# Fitting a minibinder to FliW

The target was the flagellar assembly factor FliW from Romboutsia: MDILFEKGIPGFENYNTFLVEEIKENKNFISMISKDDLNVGFVCVSPFEIKKDYEIELNEDTINELNIKDYKDVLVLSLITLGNSIDTSTVNLRAPIIININNNRGKQLILEDTKYNIKEPLTGSENNASN

The starting design was a 75-residue minibinder: MSLIIEPDSDDPAEIKKFLKTIKFLLKFRLIQKGMSKKEAEEKVEKLYKRLLKLLENGEGKSEIYKVIDEFLKEN

Here is the predicted structure of the unmutated complex.
């Protein structure tokens, strides 16, 4: 589905439209590929797969900007960053991507008063992974 | 499923799913470092085929990770 980020994603403000799709052979992961520049993209995961009790409060500005009428229409994605090894790869739980799937609008929301990490470990096999 | 990027076991089917996701992550990493989409896809596909051959030869995720980690250090 084509998602419009009207103000862009922080650090990538020149790219407003992303093709957001499940990765065919591993549906736990979602790719976001810019239609403005096919060389720009991200791999995402649902933060609820990482922390079962993950919660966000959408502020009024976000609800109005994305025209959110029902929270069941909200898709939440977290960006993955590869480290210098698989074991040091992280997911950003503090700055989720918020998408209204009814109007195909999105934004990156930065959570200010939260315990969630910018560099949450992506793998669960080792407790000593560098973050 | 609790496993986000790491396979649950040395089961070849689970490792293969993991490799599909890693292809996307590696491709975007190479592109963000300045490689064209076509070159990044070719380089990652070559690595993917090597990893599949290791898997077919009975190697587990430890050897698979070693090869991927070497790729990450070089790229």
């Amino acid at each position: 589905m084509d998602i419009l980020f009207e103000k862009g994603i922080p650090g990538f403000e020149n790219y407003n439209t992303f093709l957001v799709e499940e990765i065919k052979e591993n549906k736990n992961f979602i790719s976001m590929i810019s239609k403005d520049d096919l060389n720009v993209g991200f791999v995402c995961v649902s933060p609820f797969e990482i922390k079962k009790d993950y919660e966000i409060e959408l502020n009024e500005d976000t609800i109005n900007e994305l025209n959110i009428k029902d929270y069941k229409d909200v898709l939440v994605l977290s960006l993955i960053t590869l480290g210098n090894s698989i074991d040091t790869s992280t997911v950003n739980l503090r700055a989720p991507i918020i998408i209204n799937i009814n109007n195909n609008r999105g934004k990156q929301l930065i959570l200010e008063d939260t315990k969630y990490n910018i560099k949450e470990p992506l793998t669960g096999s080792e407790n000593n992974a560098s973050n | 499923m609790s496993l986000i990027i790491e396979p649950d076991s040395d089961d070849p089917a689970e490792i293969k799913k993991f490799l599909k996701t890693i292809k996307f992550l590696l491709k975007f990493r190479l592109i963000q470092k300045g490689m064209s989409k076509k070159e990044a896809e070719e380089k990652v596909e070559k690595l993917y085929k090597r990893l599949l051959k290791l898997l077919e030869n009975g190697e587990g995720k430890s050897e698979i990770y070693k090869v991927i980690d070497e790729f990450l250090k070089e790229n």

The site on FliW combined greasy side chains, including Ile23, Phe29, Val43, Ile80, Leu82, Ile86 and Leu122, with polar loop residues such as Glu25, Asn26, Asn39 and Asn84. The binder had an N-terminal loop and three helices. All structures and binding effects here were computed, and would need experiments to confirm them.

Each trial edited the best design so far, called the reference, and was compared with it. The starting design, which had no reliably predicted placement on FliW, was the first reference.

## The binder's three helices

Trial 1 combined R29A in helix 1 with D69L in helix 3, and predicted affinity fell. Both edits replaced a charge with a nonpolar group. Neither design docked convincingly, so there were no contacts to explain the drop.

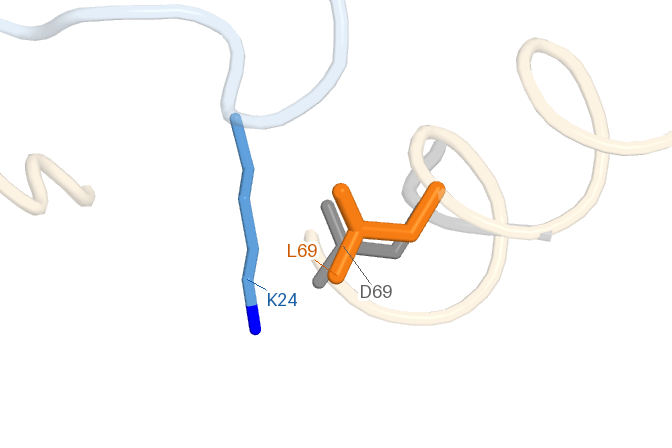
D69L overlaid near target Lys24, with the old side chain gray, the new one orange and target residues blue. In every panel, a dashed line is a polar contact in that particular model; only those that persist from model to model count as bonds in the text.

Trial 2, L25K in helix 1 with K37M in helix 2, also ranked lower. One edit added a charge and the other removed one, but the binding position remained too uncertain to interpret either.

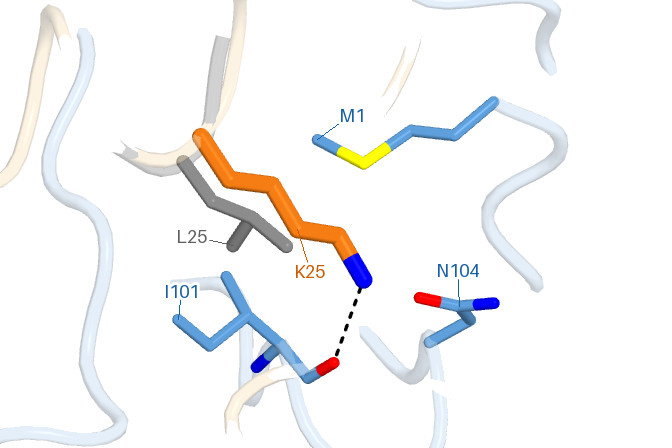
L25K overlaid near target Met1, Ile101 and Asn104.

## The N-terminal loop and the face of the helices

Trial 3 paired I5L in the N-terminal loop with F24Y in helix 1, and predicted affinity rose sharply. A well-defined complex appeared. Binder Leu5 nestled against target Phe29, Ile86 and Leu122, while binder Tyr24 lay against target Ile23 and Ile33. Burying these greasy surfaces plausibly anchored the binder, though this trial could not divide the credit. Both edits entered the reference.

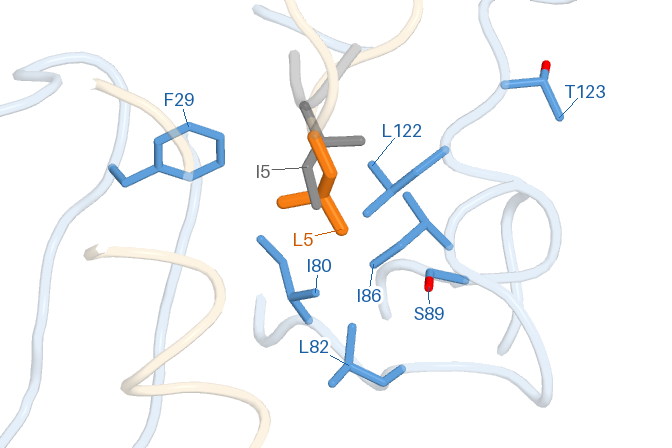
I5L among target Phe29, Ile80, Ile86 and Leu122.

In trial 4, E41Q in helix 2 left predicted affinity about the same. Binder Glu41 had only grazed target Asn39, and glutamine made no lasting contact, suggesting that the charge mattered little here. The reference kept glutamate.

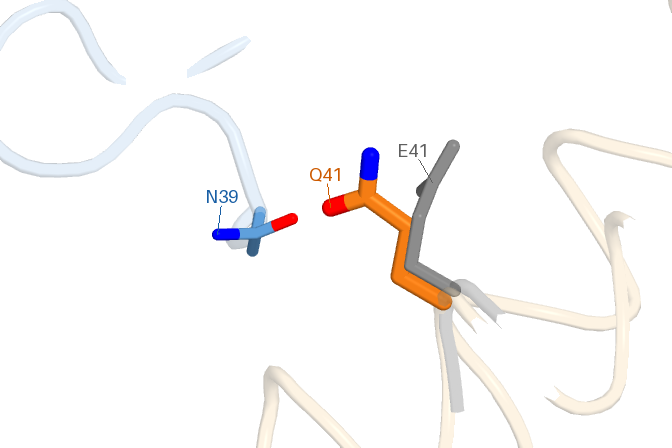
E41Q beside target Asn39.

Trial 5 reversed a charge in helix 1 with K17E, which was predicted to boost binding. The old lysine had brushed target Glu25 and Asn26. The new glutamate rested against target Glu25, a pairing of like charges that does not explain a gain.

The binder also shifted. Helix 1 gave up some packing, but binder Leu3 met target Asn28 and Leu122, and binder Ile4 formed a backbone hydrogen bond with target Asn26. A better-seated loop may have been the benefit. K17E was carried forward.

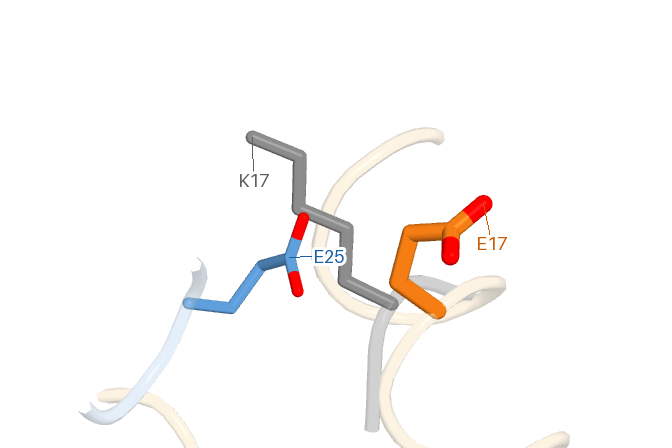
K17E overlaid beside target Glu25.

Trial 6 brought together L3Y in the loop and K27T in helix 1, and was expected to be a much weaker binder. Binder Leu3 had touched target Asn28 and Leu122, and binder Lys27 had hydrogen-bonded to the backbone of target Asn39. Neither replacement held a contact as the binder moved. Tyrosine may have been too bulky, threonine too short, or both.

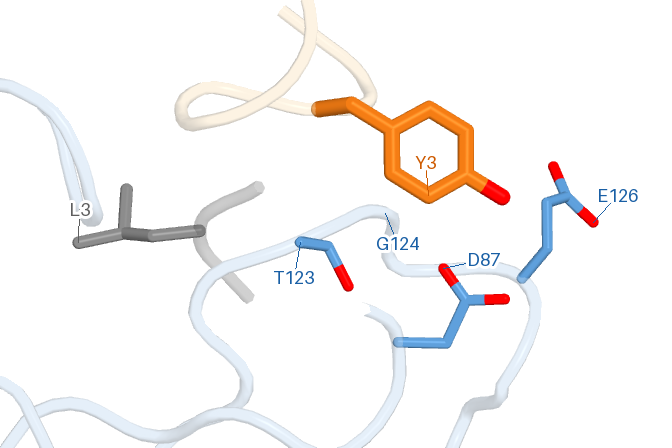
L3Y overlaid near target Asp87, Thr123, Gly124 and Glu126.

With L3A and L25F in trial 7, predicted affinity fell steeply, and the model no longer settled on a complex. Alanine removed most of the side chain that had reached target Leu122. In helix 1, phenylalanine put a rigid ring where binder Leu25 had fitted against target Val43, Ile80 and Leu82. Either a gap or crowding could have been responsible.

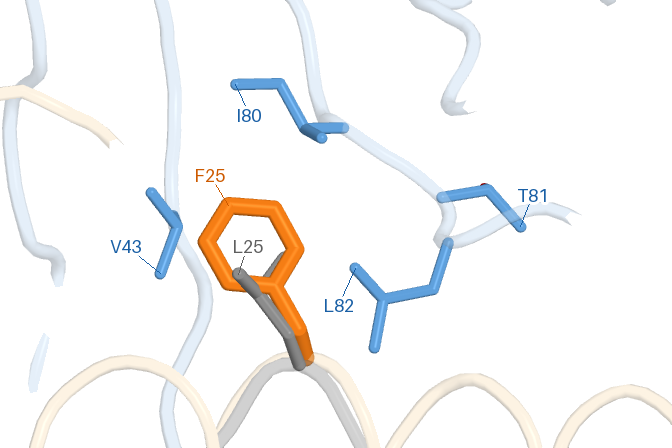
L25F overlaid near target Val43, Ile80 and Leu82.

## Around target Asn39 and the Leu82 loop

Trial 8, K37Y in helix 2 with L72E in helix 3, ranked far lower and had no dependable placement. In the reference, binder Lys37 had hydrogen-bonded to the backbone of target Gly11 and leaned on target Phe12 and Tyr15. Binder Leu72 had covered target Leu82, Asn84, Ser85 and Ile86. A charge would probably sit poorly against that partly greasy loop, but the loss of lysine could also have contributed.

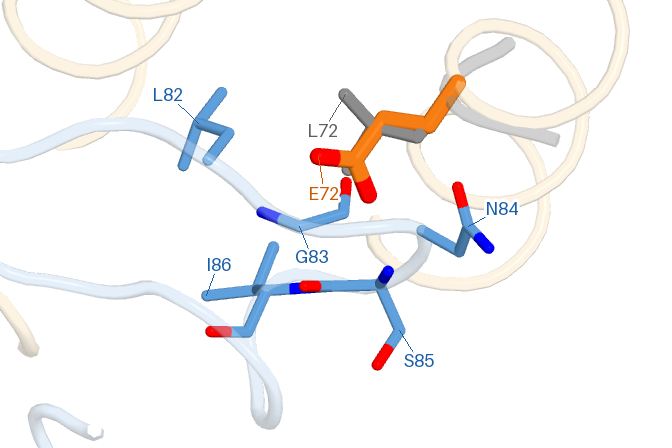
L72E overlaid on the target loop from Leu82 to Ile86.

Trial 9 tested K27G alone, and it was predicted to diminish binding greatly. Binder Lys27 lost the side chain that had bonded to the backbone of target Asn39, and the docking became uncertain. Both threonine and glycine lack lysine's reach, so that bond may have mattered. Glycine also tends to loosen a helix.

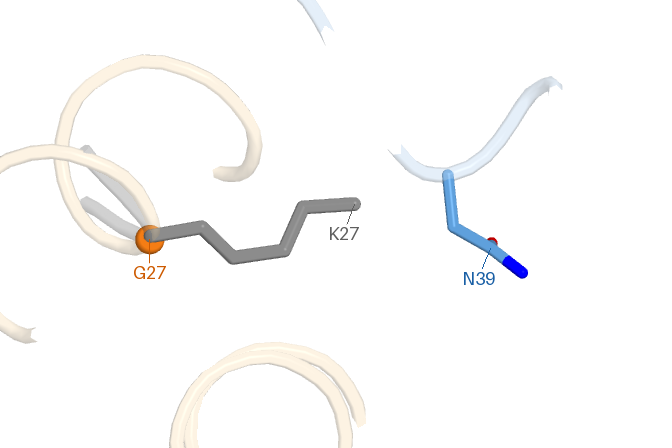
K27G overlaid near target Asn39.

I31V, in helix 1, was the edit in trial 10, and predicted affinity fell a long way. Binder Ile31 had pressed against target Phe12, whereas valine only skimmed target Asn39 and Val40. Losing a single carbon apparently left the side chain too short for its aromatic partner.

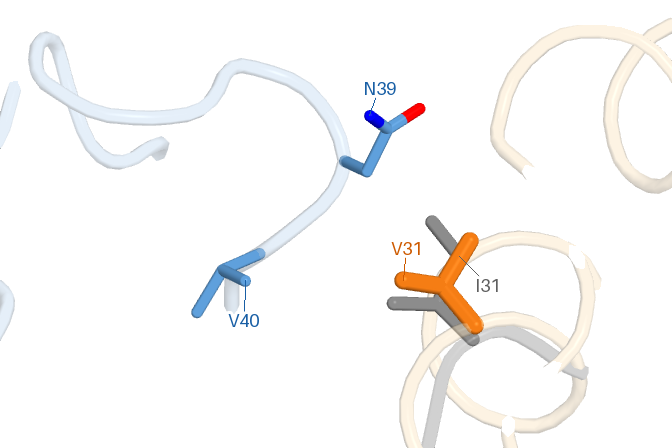
I31V overlaid near target Asn39 and Val40.

Trial 11 combined the reversal E17K with R29Y, and ranked much lower. Binder Arg29 had hydrogen-bonded to the backbone of target Leu82 and Gly83, and to target Asn84. Tyrosine merely rested on Leu82, unable to mimic arginine's spread of hydrogen-bond donors. Binder Lys17 still touched target Glu25, but the binder moved and its Ile4 lost the bond to target Asn26. Since trial 5 had already favored glutamate, Tyr29 could not take all the blame.

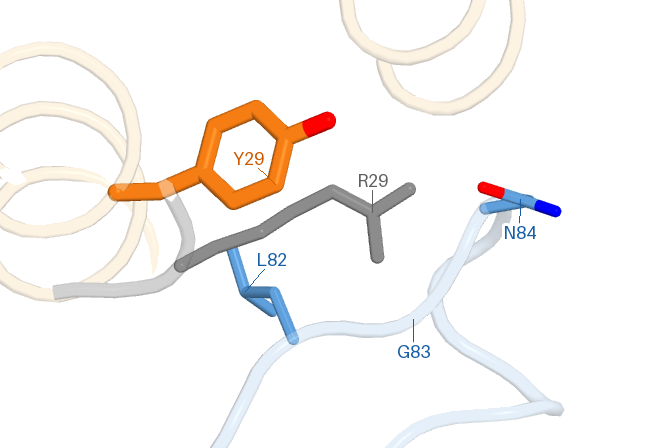
R29Y beside target Leu82, Gly83 and Asn84.

## The loop beside target Phe29 and Leu122

Trial 12 restored the original isoleucine with L5I, and predicted affinity fell markedly. Binder Leu5 had contacted target Phe29, Ile80, Ile86 and Leu122, with a backbone hydrogen bond to target Asn26. Isoleucine kept only Phe29 and Leu122, and the binder shifted. The two side chains are isomers, so shape was the likely cause: isoleucine branches closer to the backbone. This isolated the value of Leu5, though not that of Tyr24.

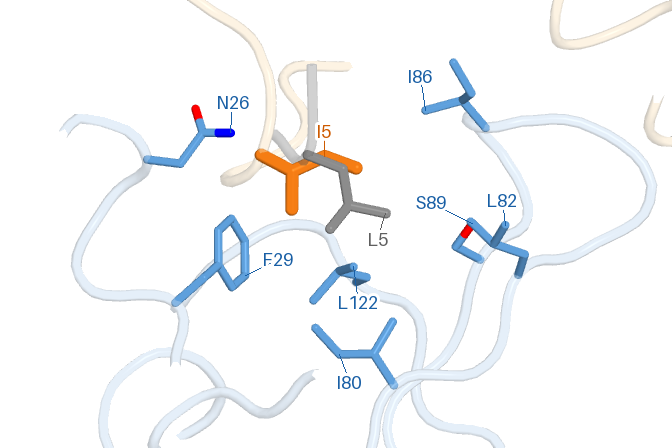
L5I among target Asn26, Phe29, Ile80, Ile86 and Leu122.

The loop edits M1Q and L3F made up trial 13, which was expected to be a far weaker binder. Binder residue 1 traded a glancing contact with target Glu49 for one with target Ser125. Binder Phe3 retained target Leu122 but exchanged target Asn28 for Gly124 and Ser125, and binder Leu5 slipped off target Ile80. The ring may have displaced the loop, although it was not tested alone.

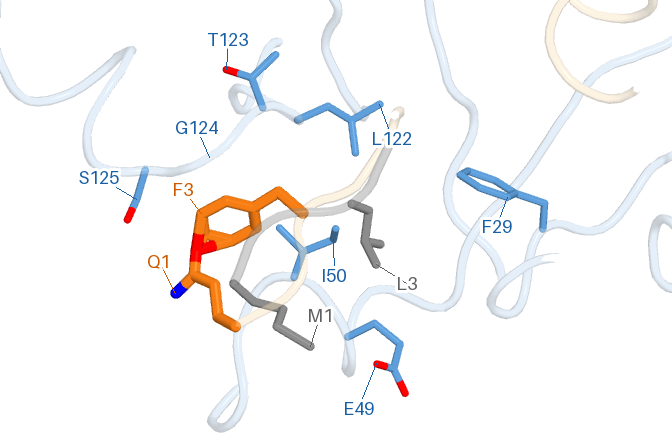
M1Q and L3F near target Phe29, Glu49, Leu122, Gly124 and Ser125.

In trial 14, L5Q with E41D was predicted to diminish binding severely. Binder Gln5 held none of leucine's contacts, and the shorter binder Asp41 lost touch with target Asn39 as the complex rearranged. A polar amide is a poor match for a greasy pocket, making L5Q the likelier cause, though not a proven one.

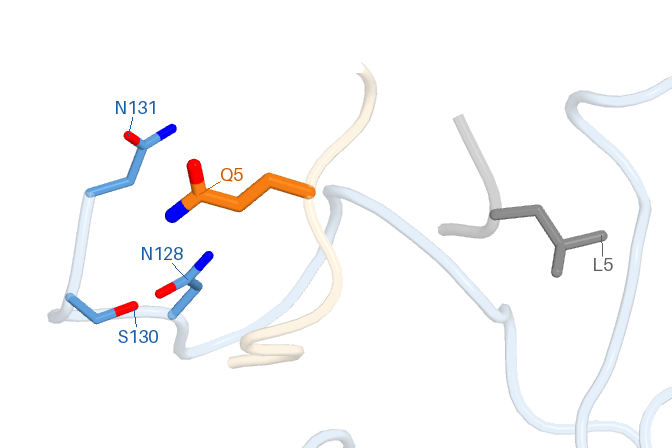
L5Q overlaid near target Asn128, Ser130 and Asn131.

Trial 15 paired L5A with I22M in helix 1, and ranked far below the reference. Binder Met22 touched target Leu82 just as isoleucine had. Binder Ala5 kept target Phe29 and Leu122 but lost Ile80, Ile86 and the Asn26 bond, and the binder again moved. Together, the position 5 variants suggested a pocket that needed leucine's size, shape and greasiness.

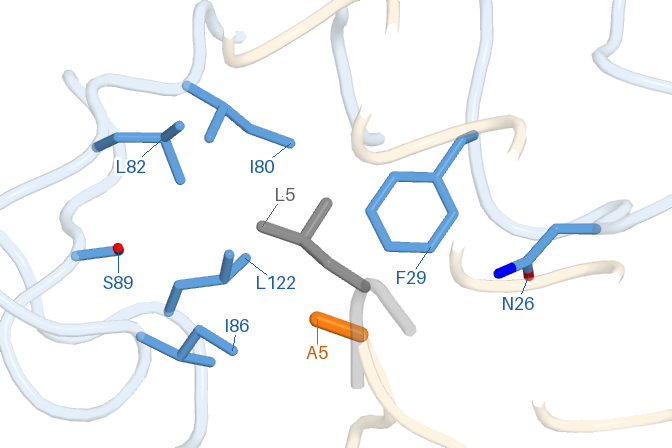
L5A among target Asn26, Phe29, Ile80, Ile86 and Leu122.

## Helix 1 at target Gly41, and the flanking loops

Trial 16 changed helix 1 with T21L and F28N, and was expected to be a stronger binder. Binder Thr21 had touched target Val43, while leucine lay against target Ile23. Binder Phe28 had packed against target Phe12, Phe42, Leu79 and Ile80. Asparagine gave that up for a hydrogen bond to the backbone of target Gly41.

Binder Glu6 and Asp8 also gained backbone hydrogen bonds to target Asn26 and Glu25, respectively. Binder Leu5 and Glu6 left target Ile86, and Glu6 moved away from the like charge of target Asp87. The added bonds and leucine packing may have outweighed the losses, but neither edit was isolated. Both joined the reference.

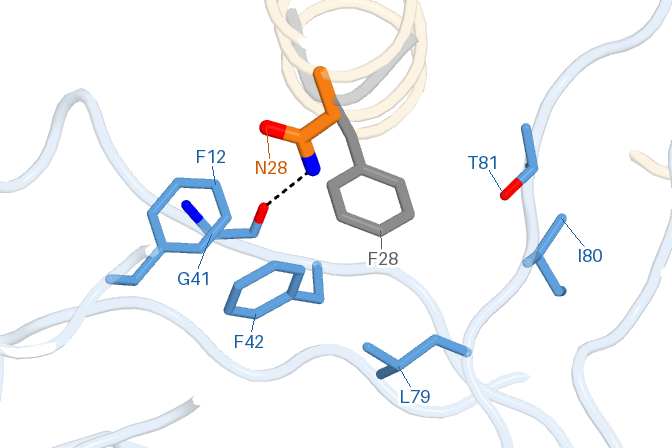
F28N among target Phe12, Gly41, Phe42, Leu79 and Ile80.

With S2T and N28T in trial 17, predicted affinity fell heavily. Binder residue 2 went from brushing target Thr123 and Gly124 to resting on target Glu126. Binder Thr28 only skimmed target Gly41, Phe42 and Val43, and the new backbone bonds of binder Glu6 and Asp8 disappeared. Threonine was perhaps too short to reproduce asparagine's bond to Gly41, though S2T may also have disturbed the loop.

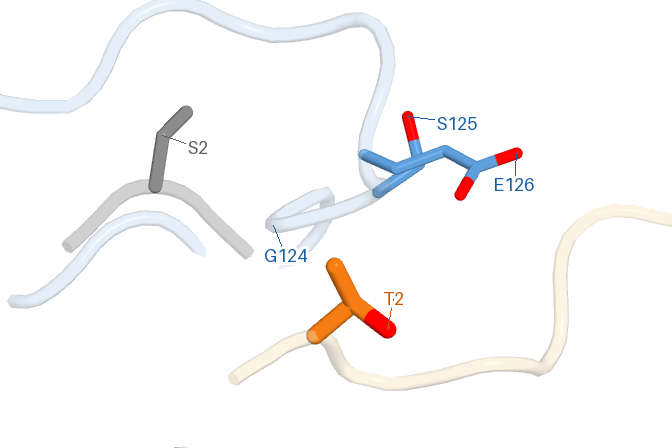
S2T overlaid near target Gly124, Ser125 and Glu126.

Trial 18 made the loop edit P7K and ranked much lower. Binder Pro7 had only just reached target Glu25, and lysine found no stable partner. Yet the binder shifted, with its Leu3 leaving target Asn28 and Leu122 and its Ile4 losing target Asn26. Proline's rigid ring had probably held the loop in shape.

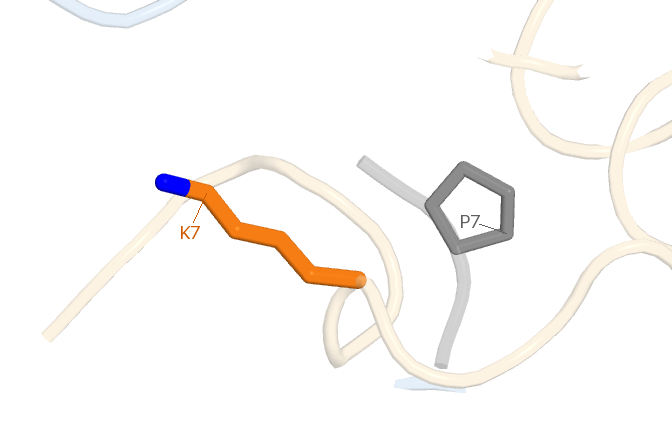
P7K in an overlaid close-up, with no target residue near enough to draw.

P7N and L72Q, in trial 19, were predicted to diminish binding drastically, leaving no trustworthy complex. Asparagine removed the proline constraint, while glutamine put a polar group where binder Leu72 had covered target Leu82 and Ile86. Both changes echoed earlier losses, and their effects could not be separated.

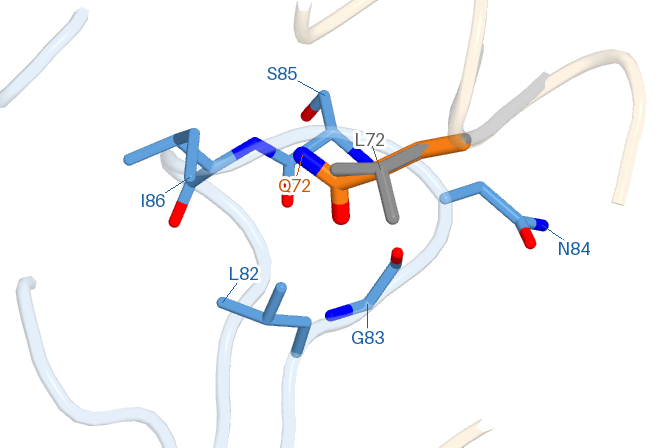
L72Q overlaid on the target loop from Leu82 to Ile86.

## What FliW wants from a binder

The best design came from trial 16 and carried I5L, K17E, T21L, F24Y and F28N. It ranked far higher than the start and had a confidently modelled interface.

Its sequence was: MSLILEPDSDDPAEIKEFLKLIKYLLKNRLIQKGMSKKEAEEKVEKLYKRLLKLLENGEGKSEIYKVIDEFLKEN

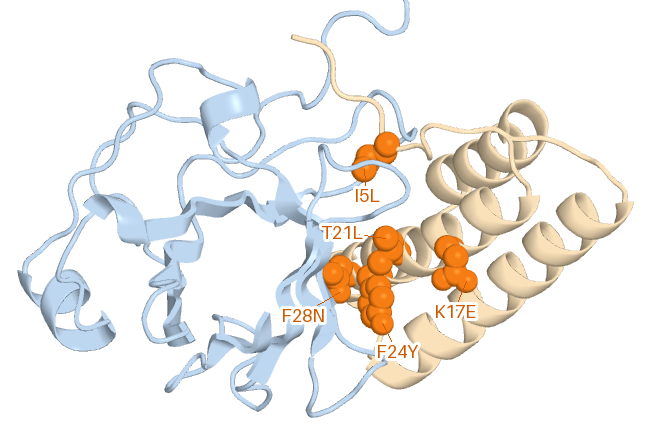
The final complex, with FliW pale blue, the binder pale orange and side chains that differ from the start as orange spheres.

In the binder's loop, the predictions favored Leu5 against target Phe29, Ile80 and Leu122, a rigid Pro7, and backbone hydrogen bonds to target Glu25 and Asn26. Leu3 also appeared useful, although it was only changed in paired edits.

In helix 1, single edits supported Glu17, the long Lys27 reaching target Asn39, and isoleucine over valine at position 31. Paired edits favored binder Leu21 on target Ile23, Tyr24 on target Ile33, and Leu25 on target Val43, Ile80 and Leu82. They also favored hydrogen-bonding side chains at binder Asn28, facing target Gly41, and Arg29, facing target Leu82 to Asn84. With the same caveat, helix 3 did best with a greasy Leu72 over that loop.

The predictions argued against shrinking or reshaping the leucine anchors, making them polar, shortening Lys27 or Ile31, or removing Pro7. Opposite charges and extra bulk were no guarantee of improvement: the favored designs paired close-fitting greasy side chains with hydrogen bonds to FliW's backbone.